Designing a minibinder against a Micrococcales glycosyltransferase

This site on a Micrococcales glycosyltransferase poses a mixed chemical problem. Its helices expose leucine, methionine and aromatic side chains, while arginines and lysines lie around them and in the neighboring loops. A binder has to cover the greasy surface without stranding those charges away from water or a partner. All structures here are computed, as is the direction of each change in binding, and no measurement confirms them.

The target sequence, possibly one domain of the enzyme, is: MIAKAKVVIVQPYVPTYRVAFFERLRDKLAAENIECLVAAGAPAVNQAKRGDAAQENWVLQVDNKSLSVRGKSIGLGYRRLPWKEADAVILGLEGTSLPVYQALMTRRRTGTRVGLWGHVRPYVTNGNKADLWLEKKQMMNADRIFAYTPGGHNYAVSAGISSSKVTTVMNSIDTAALERARNELTQEVIAQYAREYGINPDKAICFIGGLDESKRISFLREALNELWLKDPSIRLLVGGDGPQKCLLRAAVERGQVVDMGYMNVRQKALAMSASRCVAMPGRIGLVAVDSLVMNRPVVTTNWPYHAPEAEYLVEGQSRHTSADNPHAFASALLRVVASTETVQSFDYPTLEEMVENFASGILNMMRA

The starting 72-residue minibinder is: MKFIIVFRYDKDYTLSEVLEFVEFIKFMFSSDGKKVKVVIKKVDDDDDDVDDDDDDDDDDDGDYKVFVYIEN

This is the structural model for those sequences.
């Protein structure tokens, strides 16, 4: 029997929301006679507090040491390369990550194919010139680039990377699970949920995400103060937790915010179905896909540090963007809540589409 | 343009392994008009501007730092 080709995907850790993606990717590659393993470590201390790290039998456990410098995590190298006998390895695109250079050294020595998976474009940073230069060098020396979204794809090409080696993944969530939860909800179930929490779905908005600096909770607080003066009947359902939760205390005490804590898939579907829109004045990431699946627009600002998935939103339809101040944001929320416009079904990248794109990229990277 | 890149090697790496990385970095980062200078320092040289690696923790001591200077 001819040995299977082997691909190793290196991750810092495997979050629960990625499990379905990796399982389906592994199945699709197995049908092509490719064994796919995920090499991952334990989550960092702040990530471990969520308790969302997956433990799966297809995960190759590795000691993924890192160094934190001014809040930036810098990956230390592997003493034992998790891709040592693999035909291909895929790692995160990160200019100062020693494992990336170890993989590129392996490529030069043995011909192991190297893929780099990332944002590519500097979405969430100002684009430090040194980092961009390093990442361009990494991309030029890799076999394939797995860009999260079209914006990253186009950035790589504009920087001189051949389009023939760039795969657009269309980064997503387990859309099948959210679709099932959505399809199980009836108007009666949604109405009962609203009564249980004392909310009016015609006057509710939601926020789903970590309550941390990247989500601009202090900005949200100020916008909630503006909104309270304009229409105190509007309620915000908050799904999440984090170090800035305390900034919302006054709004919770006055009954403006309903603090729901962590939301599983069903709870997320309920909260979004009981709301007119999603309020996100900070970083829009994968919540863009949640909002599209649930046919609920996102209200946000022209703040420049959104994640790549914000590209999936369409201005005036699935996205309503205000000027970047709390008064303008509160005014946008009021307008969207009051709107009588019929919500249309939104397009979104599915989990299956992401799997197909990624698998195609792997097959192209390995083909001679 | 000038910038400095710092890589940190765990104490389990030999100097020979670090030097192989350095030769690869010089090869990879060489380009038209760019000068690449690499300085290797052992952690016990007390370069204290990098991070909190000065503890008596064995994982944080005895490592190599590789400074890569890139300029026109």
């Amino acid at each position: 029997m001819i040995a299977k080709a082997k691909v190793v995907i290196v991750q810092p850790y495997v979050p629960t929301y990625r499990v379905a993606f990796f399982e389906r990717l592994r199945d699709k590659l197995a049908a092509e006679n490719i064994e796919c393993l995920v090499a991952a470590g334990a989550p960092a201390v702040n990530q471990a507090k969520r308790g969302d790290a997956a433990q799966e039998n297809w995960v190759l456990q590795v000691d993924n040491k890192s160094l934190s410098v001014r809040g930036k995590s810098i990956g230390l190298g592997y003493r034992r390369l998790p891709w040592k006998e693999a035909d291909a390895v895929i790692l995160g695109l990160e200019g100062t990550s020693l494992p990336v250079y170890q993989a590129l050294m392996t490529r030069r020595r043995t011909g192991t194919r190297v893929g780099l998976w990332g944002h590519v474009r500097p979405y969430v940073t100002n684009g430090n010139k040194a980092d961009l230069w390093l990442e361009k060098k990494q991309m030029m020396n890799a076999d394939r680039i797995f860009a999260y979204t079209p914006g990253g794809h186009n950035y790589a090409v504009s920087a001189g990377i051949s389009s023939s080696k760039v795969t657009t993944v269309m980064n997503s969530i387990d859309t099948a699970a959210l679709e099932r939860a959505r399809n199980e909800l009836t108007q009666e179930v949604i109405a009962q949920y609203a009564r249980e929490y004392g909310i009016n779905p015609d006057k509710a908005i939601c926020f789903i995400g970590g309550l941390d600096e990247s989500k601009r909770i202090s900005f949200l607080r100020e916008a909630l103060n503006e909104l309270w003066l304009k229409d105190p009947s509007i309620r915000l359902l908050v799904g999440g937790d984090g170090p800035q939760k305390c900034l919302l205390r006054a709004a919770v005490e006055r009954g403006q915010v309903v603090d729901m804590g962590y939301m599983n898939v069903r709870q997320k579907a309920l909260a979004m179905s009981a709301s007119r829109c999603v309020a996100m004045p900070g970083r829009i990431g994968l919540v863009a896909v949640d909002s599209l699946v649930m046919n609920r627009p996102v209200v946000t600002t022209n703040w420049p540090y959104h994640a790549p998935e914000a590209e999936y939103l369409v201005e005036g339809q699935s996205r309503h963007t205000s000027a970047d101040n709390p008064h303008a944001f509160a005014s946008a929320l009021l307008r969207v809540v009051a709107s009588t416009e019929t919500v249309q079904s939104f397009d979104y990248p599915t989990l299956e589409e992401m799997v197909e794109n990624f698998a195609s990229g792997i097959l192209n990277m390995m083909r001679a | 343009m000038k910038f400095i890149i710092v890589f940190r090697y765990d104490k389990d790496y030999t100097l020979s392994e670090v030097l192989e990385f350095v030769e690869f970095i010089k090869f990879m980062f060489s380009s038209d008009g760019k000068k690449v200078k690499v300085v290797i320092k052992k952690v016990d040289d007390d370069d204290d501007d990098v991070d909190d690696d000065d503890d008596d923790d064995d994982d944080d001591d005895g490592d190599y730092k590789v400074f890569v200077y890139i300029e026109n």

Each round edits the template, meaning the best design so far, and is compared with it. Edited positions always belong to the binder.

Round 1 makes F27→D + M28→L in the binder's helix. F27 rests against the target's R108, and M28 reaches across the target's Y101, L104, K137, Q138 and N141. The prediction comes out about level, so the template stays. The binder shifts, D27 forms a salt bridge with R108, and L28 keeps Y101 and N141 while hydrogen bonding to K137 through the backbone. The new polar contacts may offset the shorter reach of leucine.

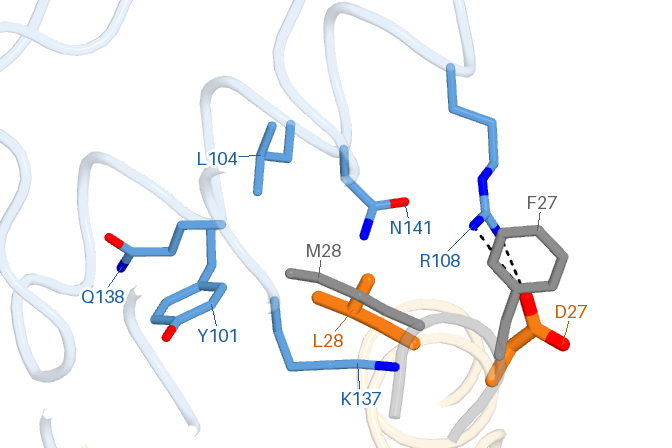
F27→D + M28→L near the target's Y101, R108 and K137, with old side chains gray, new ones orange and target residues blue. Throughout, dashed lines are the polar contacts of just the one model drawn; the description keeps to bonds found in a majority of the models.

Round 2 tries E17→K + E20→L, at helix glutamates that form salt bridges with the target's R79 and R109, respectively. The variant comes out far behind in the prediction and is dropped. It has no reliable modelled placement. Removing both acids and bringing a lysine toward an arginine plausibly spoils the charge match.

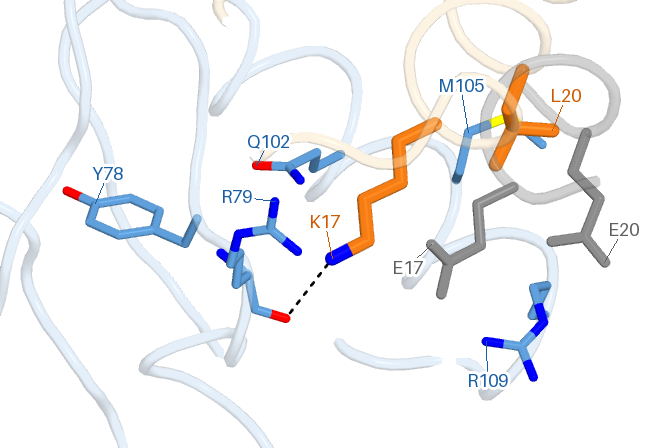
E17→K + E20→L with the target's R79 and R109.

In round 3 the edits are F29→L + D51→K. F29, on the helix, lies among the target's Y101, W133, L134 and K137, while the loop residue D51 has no lasting contact. The prediction puts this pair behind the template. L29 loses Y101, and K51 finds no partner. The binder moves, gaining a salt bridge from D10 to the target's R79 but losing the hydrogen bond from Y13 to the target's Q102. Leucine may be too small to span the space the ring fills.

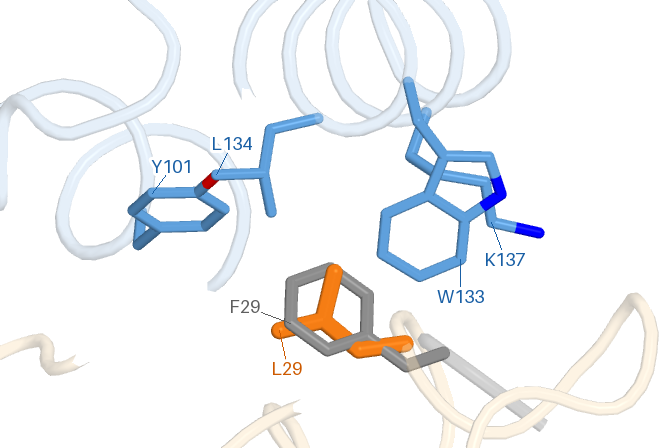
F29→L among the target's Y101, W133, L134 and K137.

Round 4 brings Y9→F + K11→D. Y9, on the first strand, leans on the target's L98, and K11 sits in the following loop without a steady partner. This design comes out far ahead in the prediction and becomes the template. F9 still meets L98, and D11 makes no lasting contact. Elsewhere, the binder's R8 gains a backbone hydrogen bond with the target's S73, and its F3 and Y13 pick up the target's L134 and L76, respectively. Shedding a hydroxyl beside leucine could help, as could more negative charge near a basic surface, but the two effects cannot be separated.

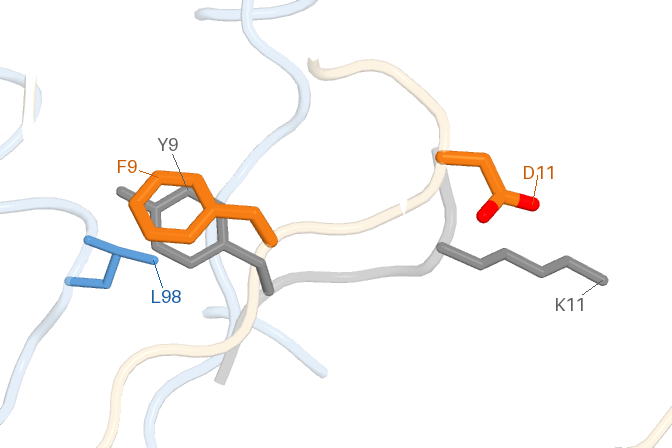
Y9→F + K11→D, with the target's L98.

Round 5 changes that same loop with D12→E + Y13→Q. D12 has a backbone hydrogen bond to the target's R79 and a salt bridge with its R80. Y13 lies along the target's L76, G77 and Y78, hydrogen bonding to the L76 backbone and to Q102. In the prediction the variant falls far behind, and no dependable bound arrangement emerges. Glutamine can hydrogen bond but lacks tyrosine's broad face, and the longer acid may also fit poorly.

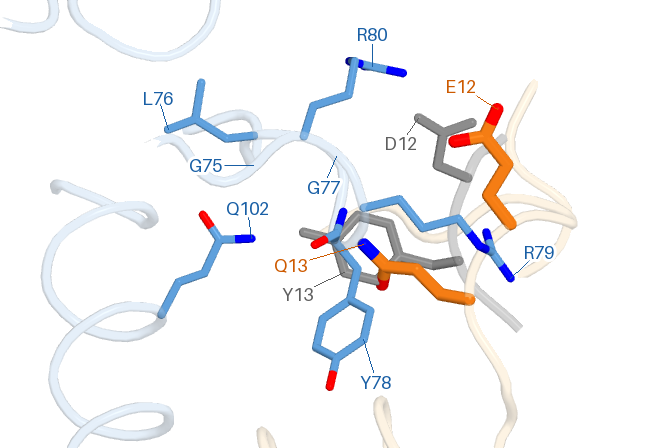
D12→E + Y13→Q laid onto the template's pose, beside the target's L76 to R80 and Q102.

Round 6 pairs F9→V + D32→L. F9 touches the target's L98, and D32, in the loop after the helix, forms a salt bridge with the target's K137. The result lands far behind in the prediction, with its position on the target uncertain. Valine has much less reach than phenylalanine and leucine cannot pair with a charge, so either edit could be responsible.

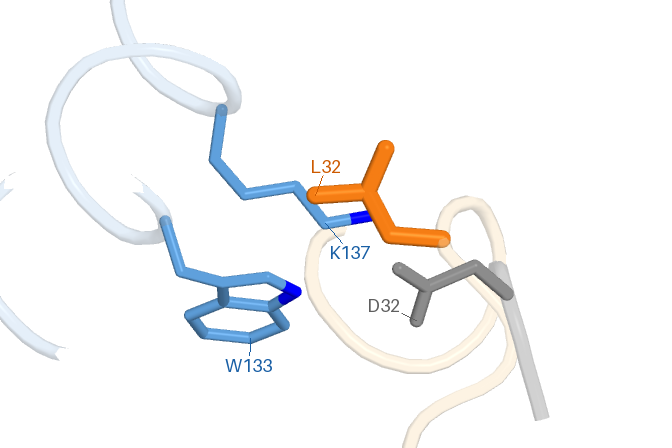
D32→L laid onto the template's pose, near the target's W133 and K137.

Round 7 edits the first strand with I5→V + R8→E. I5 contacts the target's L134, while R8 lies against the target's I74 and makes backbone hydrogen bonds with S73 and G75. The template stays ahead of this variant in the prediction. V5 keeps L134, but E8 only grazes the target's L98, and the backbone pairing is gone. That loss may matter, and it suggests that simply adding an acid is not enough.

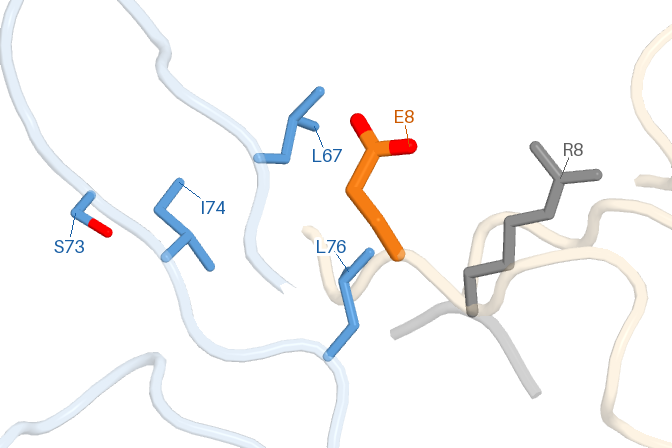
R8→E near the target's S73, I74 and L76.

Round 8 turns to the helix with F24→Y + F29→M. F24 sits against the target's L104, M105 and R108, and F29 against its Y101, W133, L134 and K137. The pair comes out behind in the prediction. Y24 keeps the same neighbors, whereas M29 lets go of Y101 and K137. A flexible chain probably fills this space less well than a ring, though the added hydroxyl at 24 may also cost something.

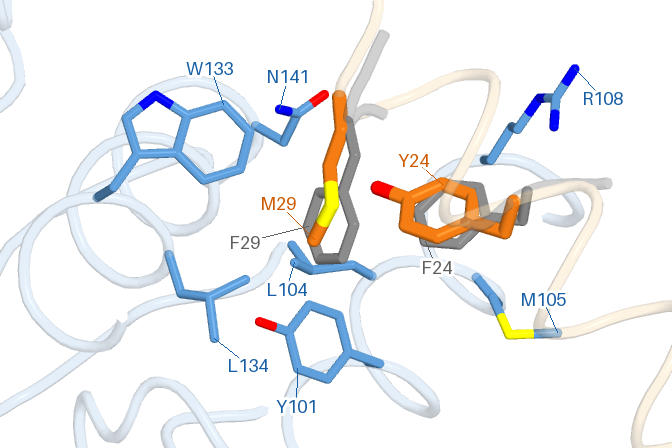
F24→Y + F29→M with the target's Y101, L104, M105, R108 and W133.

Round 9 applies E17→D + F24→M. In this template E17 rests on the target's Y78, and F24 covers its L104, M105 and R108. Predicted binding slips behind the template's. D17 forms a salt bridge with the target's R109 and M24 adds Y101 to its neighbors, but the binder's F27 and M28 lose the target's R108 and Q138, respectively. The new contacts may come at the expense of fit farther along the helix.

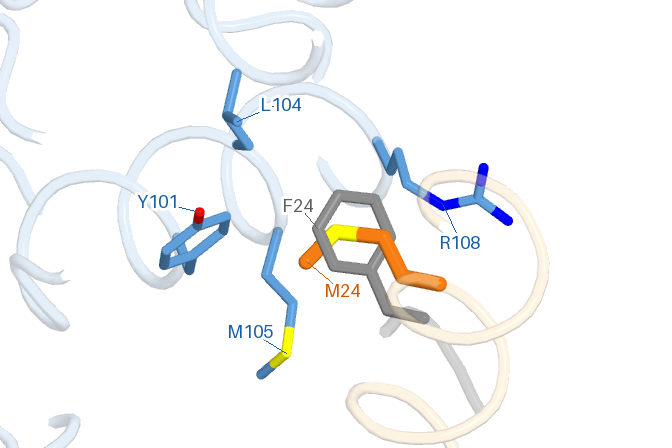
F24→M beside the target's Y101, L104, M105 and R108.

Round 10 combines F3→L + I70→M, on the first and third strands. F3 touches the target's A130, W133 and L134, and I70 also meets W133. The prediction shows little to choose between variant and template, and neither edit is kept. L3 has no steady contact, while M70 stays on W133. The ring at 3 therefore seems dispensable, unless methionine makes up for it.

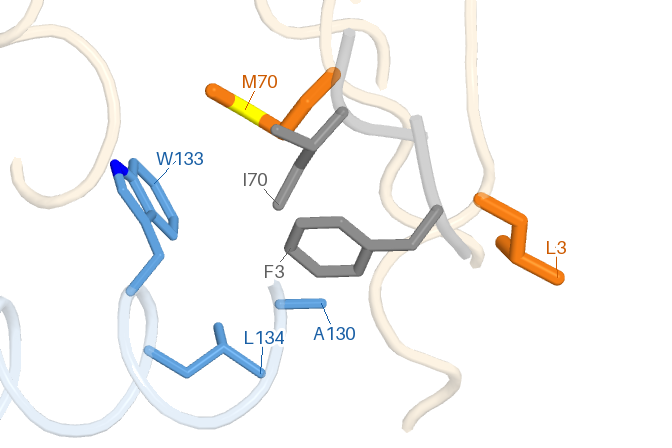
F3→L + I70→M near the target's A130, W133 and L134.

Round 11 consists of F9→L + F29→Y. F9 is the contact with the target's L98, and F29 adjoins the target's Y101, W133, L134 and K137. This combination comes out far behind in the prediction. Y29 keeps all those neighbors and adds a hydrogen bond to Y101, but L9 no longer holds L98, and the backbone bond from the binder's R8 to the target's S73 disappears. A loosened first strand is a likely explanation.

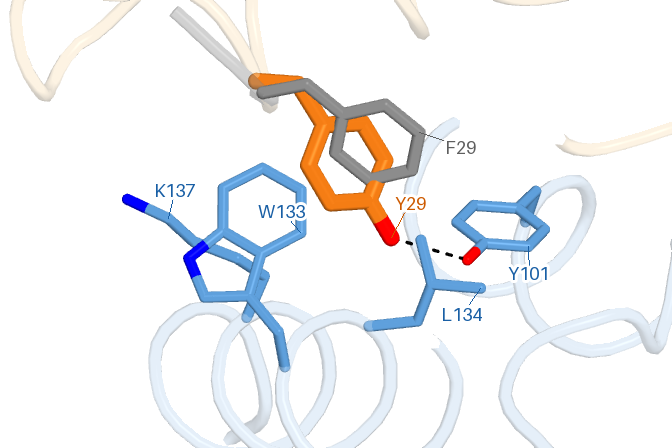
F29→Y among the target's Y101, W133, L134 and K137.

Round 12 tests R8→N + F29→Y. R8 pairs with the target's backbone at S73 and G75 and touches I74, while F29 has the neighbors just described. The prediction places the variant behind. Y29 again hydrogen bonds to the target's Y101, but N8 loses the backbone pairing and only brushes the target. Since this setback is smaller than round 11's and both share Y29, F9→L appears more costly than R8→N. The effect of Y29 alone is unknown.

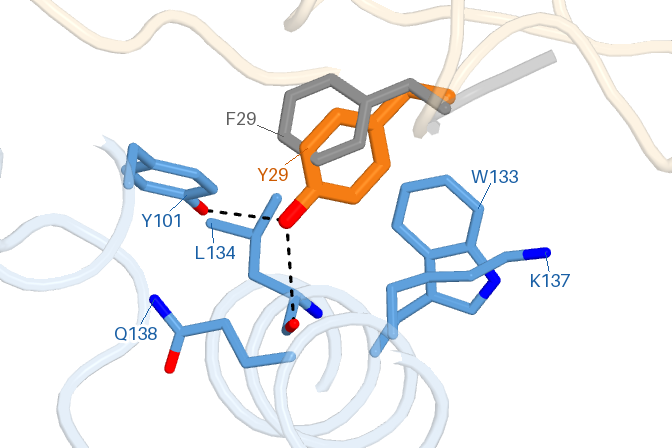
F29→Y with the target's Y101, W133, K137 and Q138.

Round 13 introduces Y13→S + E17→W. Y13 lines the target's loop from L76 to Y78 and hydrogen bonds to Q102, and E17 touches Y78. The design trails far behind in the prediction and settles into no trustworthy pose. As in round 5, the ring at 13 is gone, which suggests it anchors this loop, although a bulky tryptophan replacing the acid could be disruptive too.

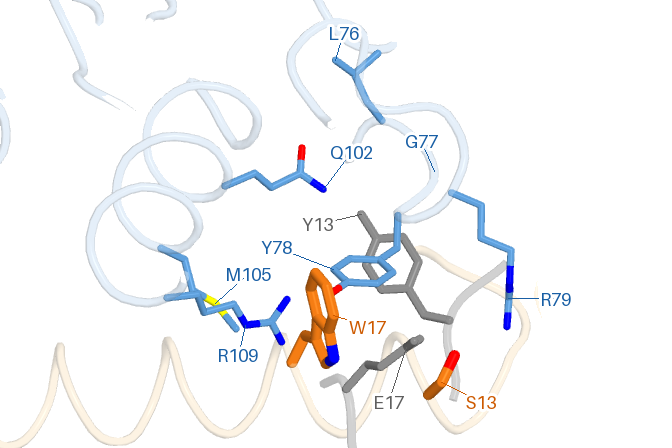
Y13→S + E17→W laid onto the template's pose, near the target's L76, Y78, R79 and Q102.

Round 14 makes F3→L + I70→V, where F3 lies on the target's A130, W133 and L134 and I70 on its W133. The variant comes out ahead in the prediction and takes over as the template. L3 has no lasting contact and V70 keeps W133, while the binder's I4 now covers A130, W133 and L134. Round 10 differs only at position 70, so alongside L3 the prediction prefers valine to methionine. The compact side chain may let the strands settle with I4 facing the target.

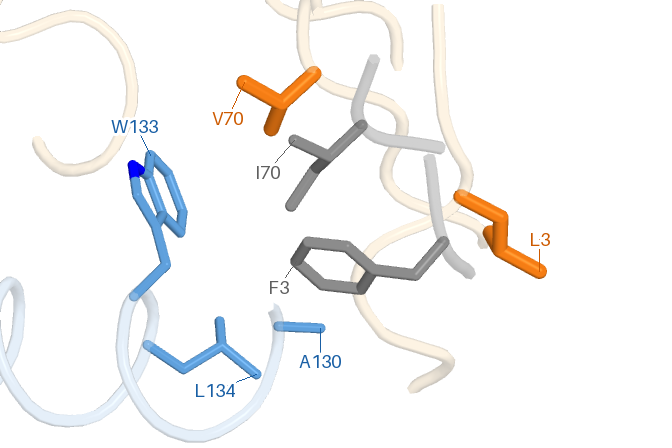
F3→L + I70→V beside the target's A130, W133 and L134.

Round 15 tries R8→P + S31→E. In the new template R8 only skims the target's L76 and L98, and the loop residue S31 hydrogen bonds to the target's K137. The edits leave the design behind in the prediction. P8 rests on the target's I74, E31 makes only glancing contact with K137, and the binder's I4 loses the contacts it had just gained. Proline may distort the strand, and glutamate may be too long to take serine's place.

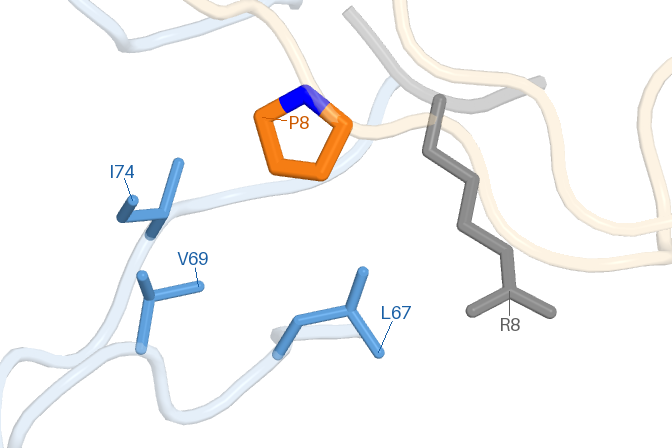
R8→P near the target's L67, V69 and I74.

Round 16 makes F9→H + D32→E, at residues that contact the target's L98 and form a salt bridge with its K137, respectively. This pair comes out behind in the prediction. Both interactions survive, though the binder's I4 loses the target's A130. The contacts explain little here, but a polar ring may suit leucine less well than phenylalanine does.

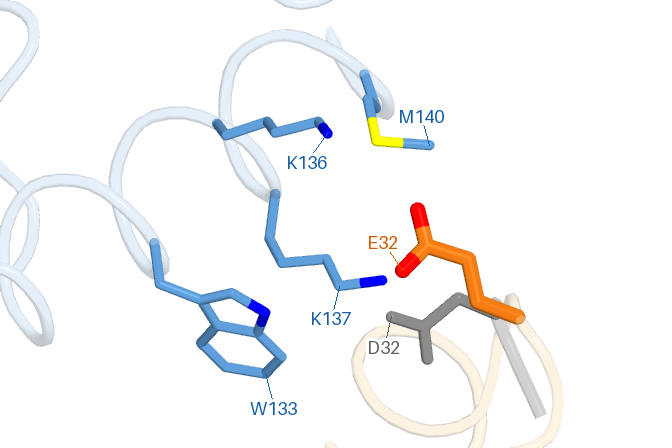
D32→E near the target's W133, K136 and K137.

The best design overall is the round 14 template, which carries F3→L + Y9→F + K11→D + I70→V. It comes out far ahead of the start in the prediction, with a confidently modelled interface.

Its sequence is: MKLIIVFRFDDDYTLSEVLEFVEFIKFMFSSDGKKVKVVIKKVDDDDDDVDDDDDDDDDDDGDYKVFVYVEN

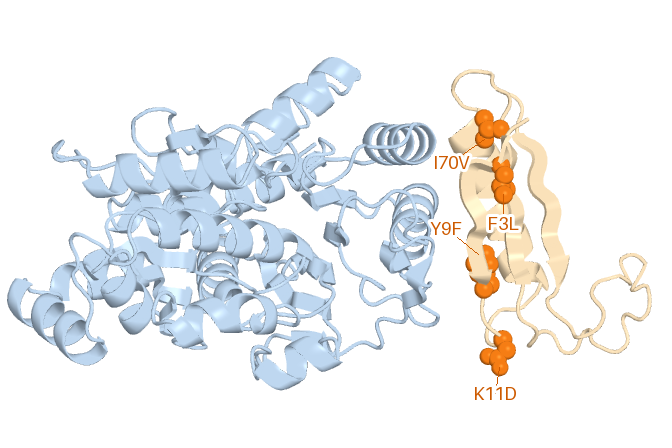
The final complex, with the target pale blue, the binder pale orange and side chains that differ from the start as orange spheres.

The predictions favor a hydrophobic center with well-placed polar partners around it, though paired edits leave most individual preferences as inferences. The binder's F7, F9, F21, F24, I25, M28 and F29 cover the target's L98, Y101, L104 and M105, and phenylalanine looks the best choice tried at 9, 24 and 29. Toward the target's W133 and L134, the favored arrangement uses the branched aliphatic side chains I4, I5 and V70, with leucine at 3. Position 13 appears to need tyrosine, whose ring lies along the target's loop while it hydrogen bonds to Q102.

At the rim, the binder's acids D10, E17, E20 and D32 pair with the target's K65, R79, R109 and K137, respectively, and the binder's S31 also hydrogen bonds to K137. Aspartate at 11 belongs to the favored design despite having no steady contact. The predictions argue against removing the rings at 9, 13 or 29, trading the rim acids for basic or greasy residues, and replacing R8 with glutamate, asparagine or proline. They also give no reason to accept a new hydrogen bond or salt bridge at the price of looser packing nearby.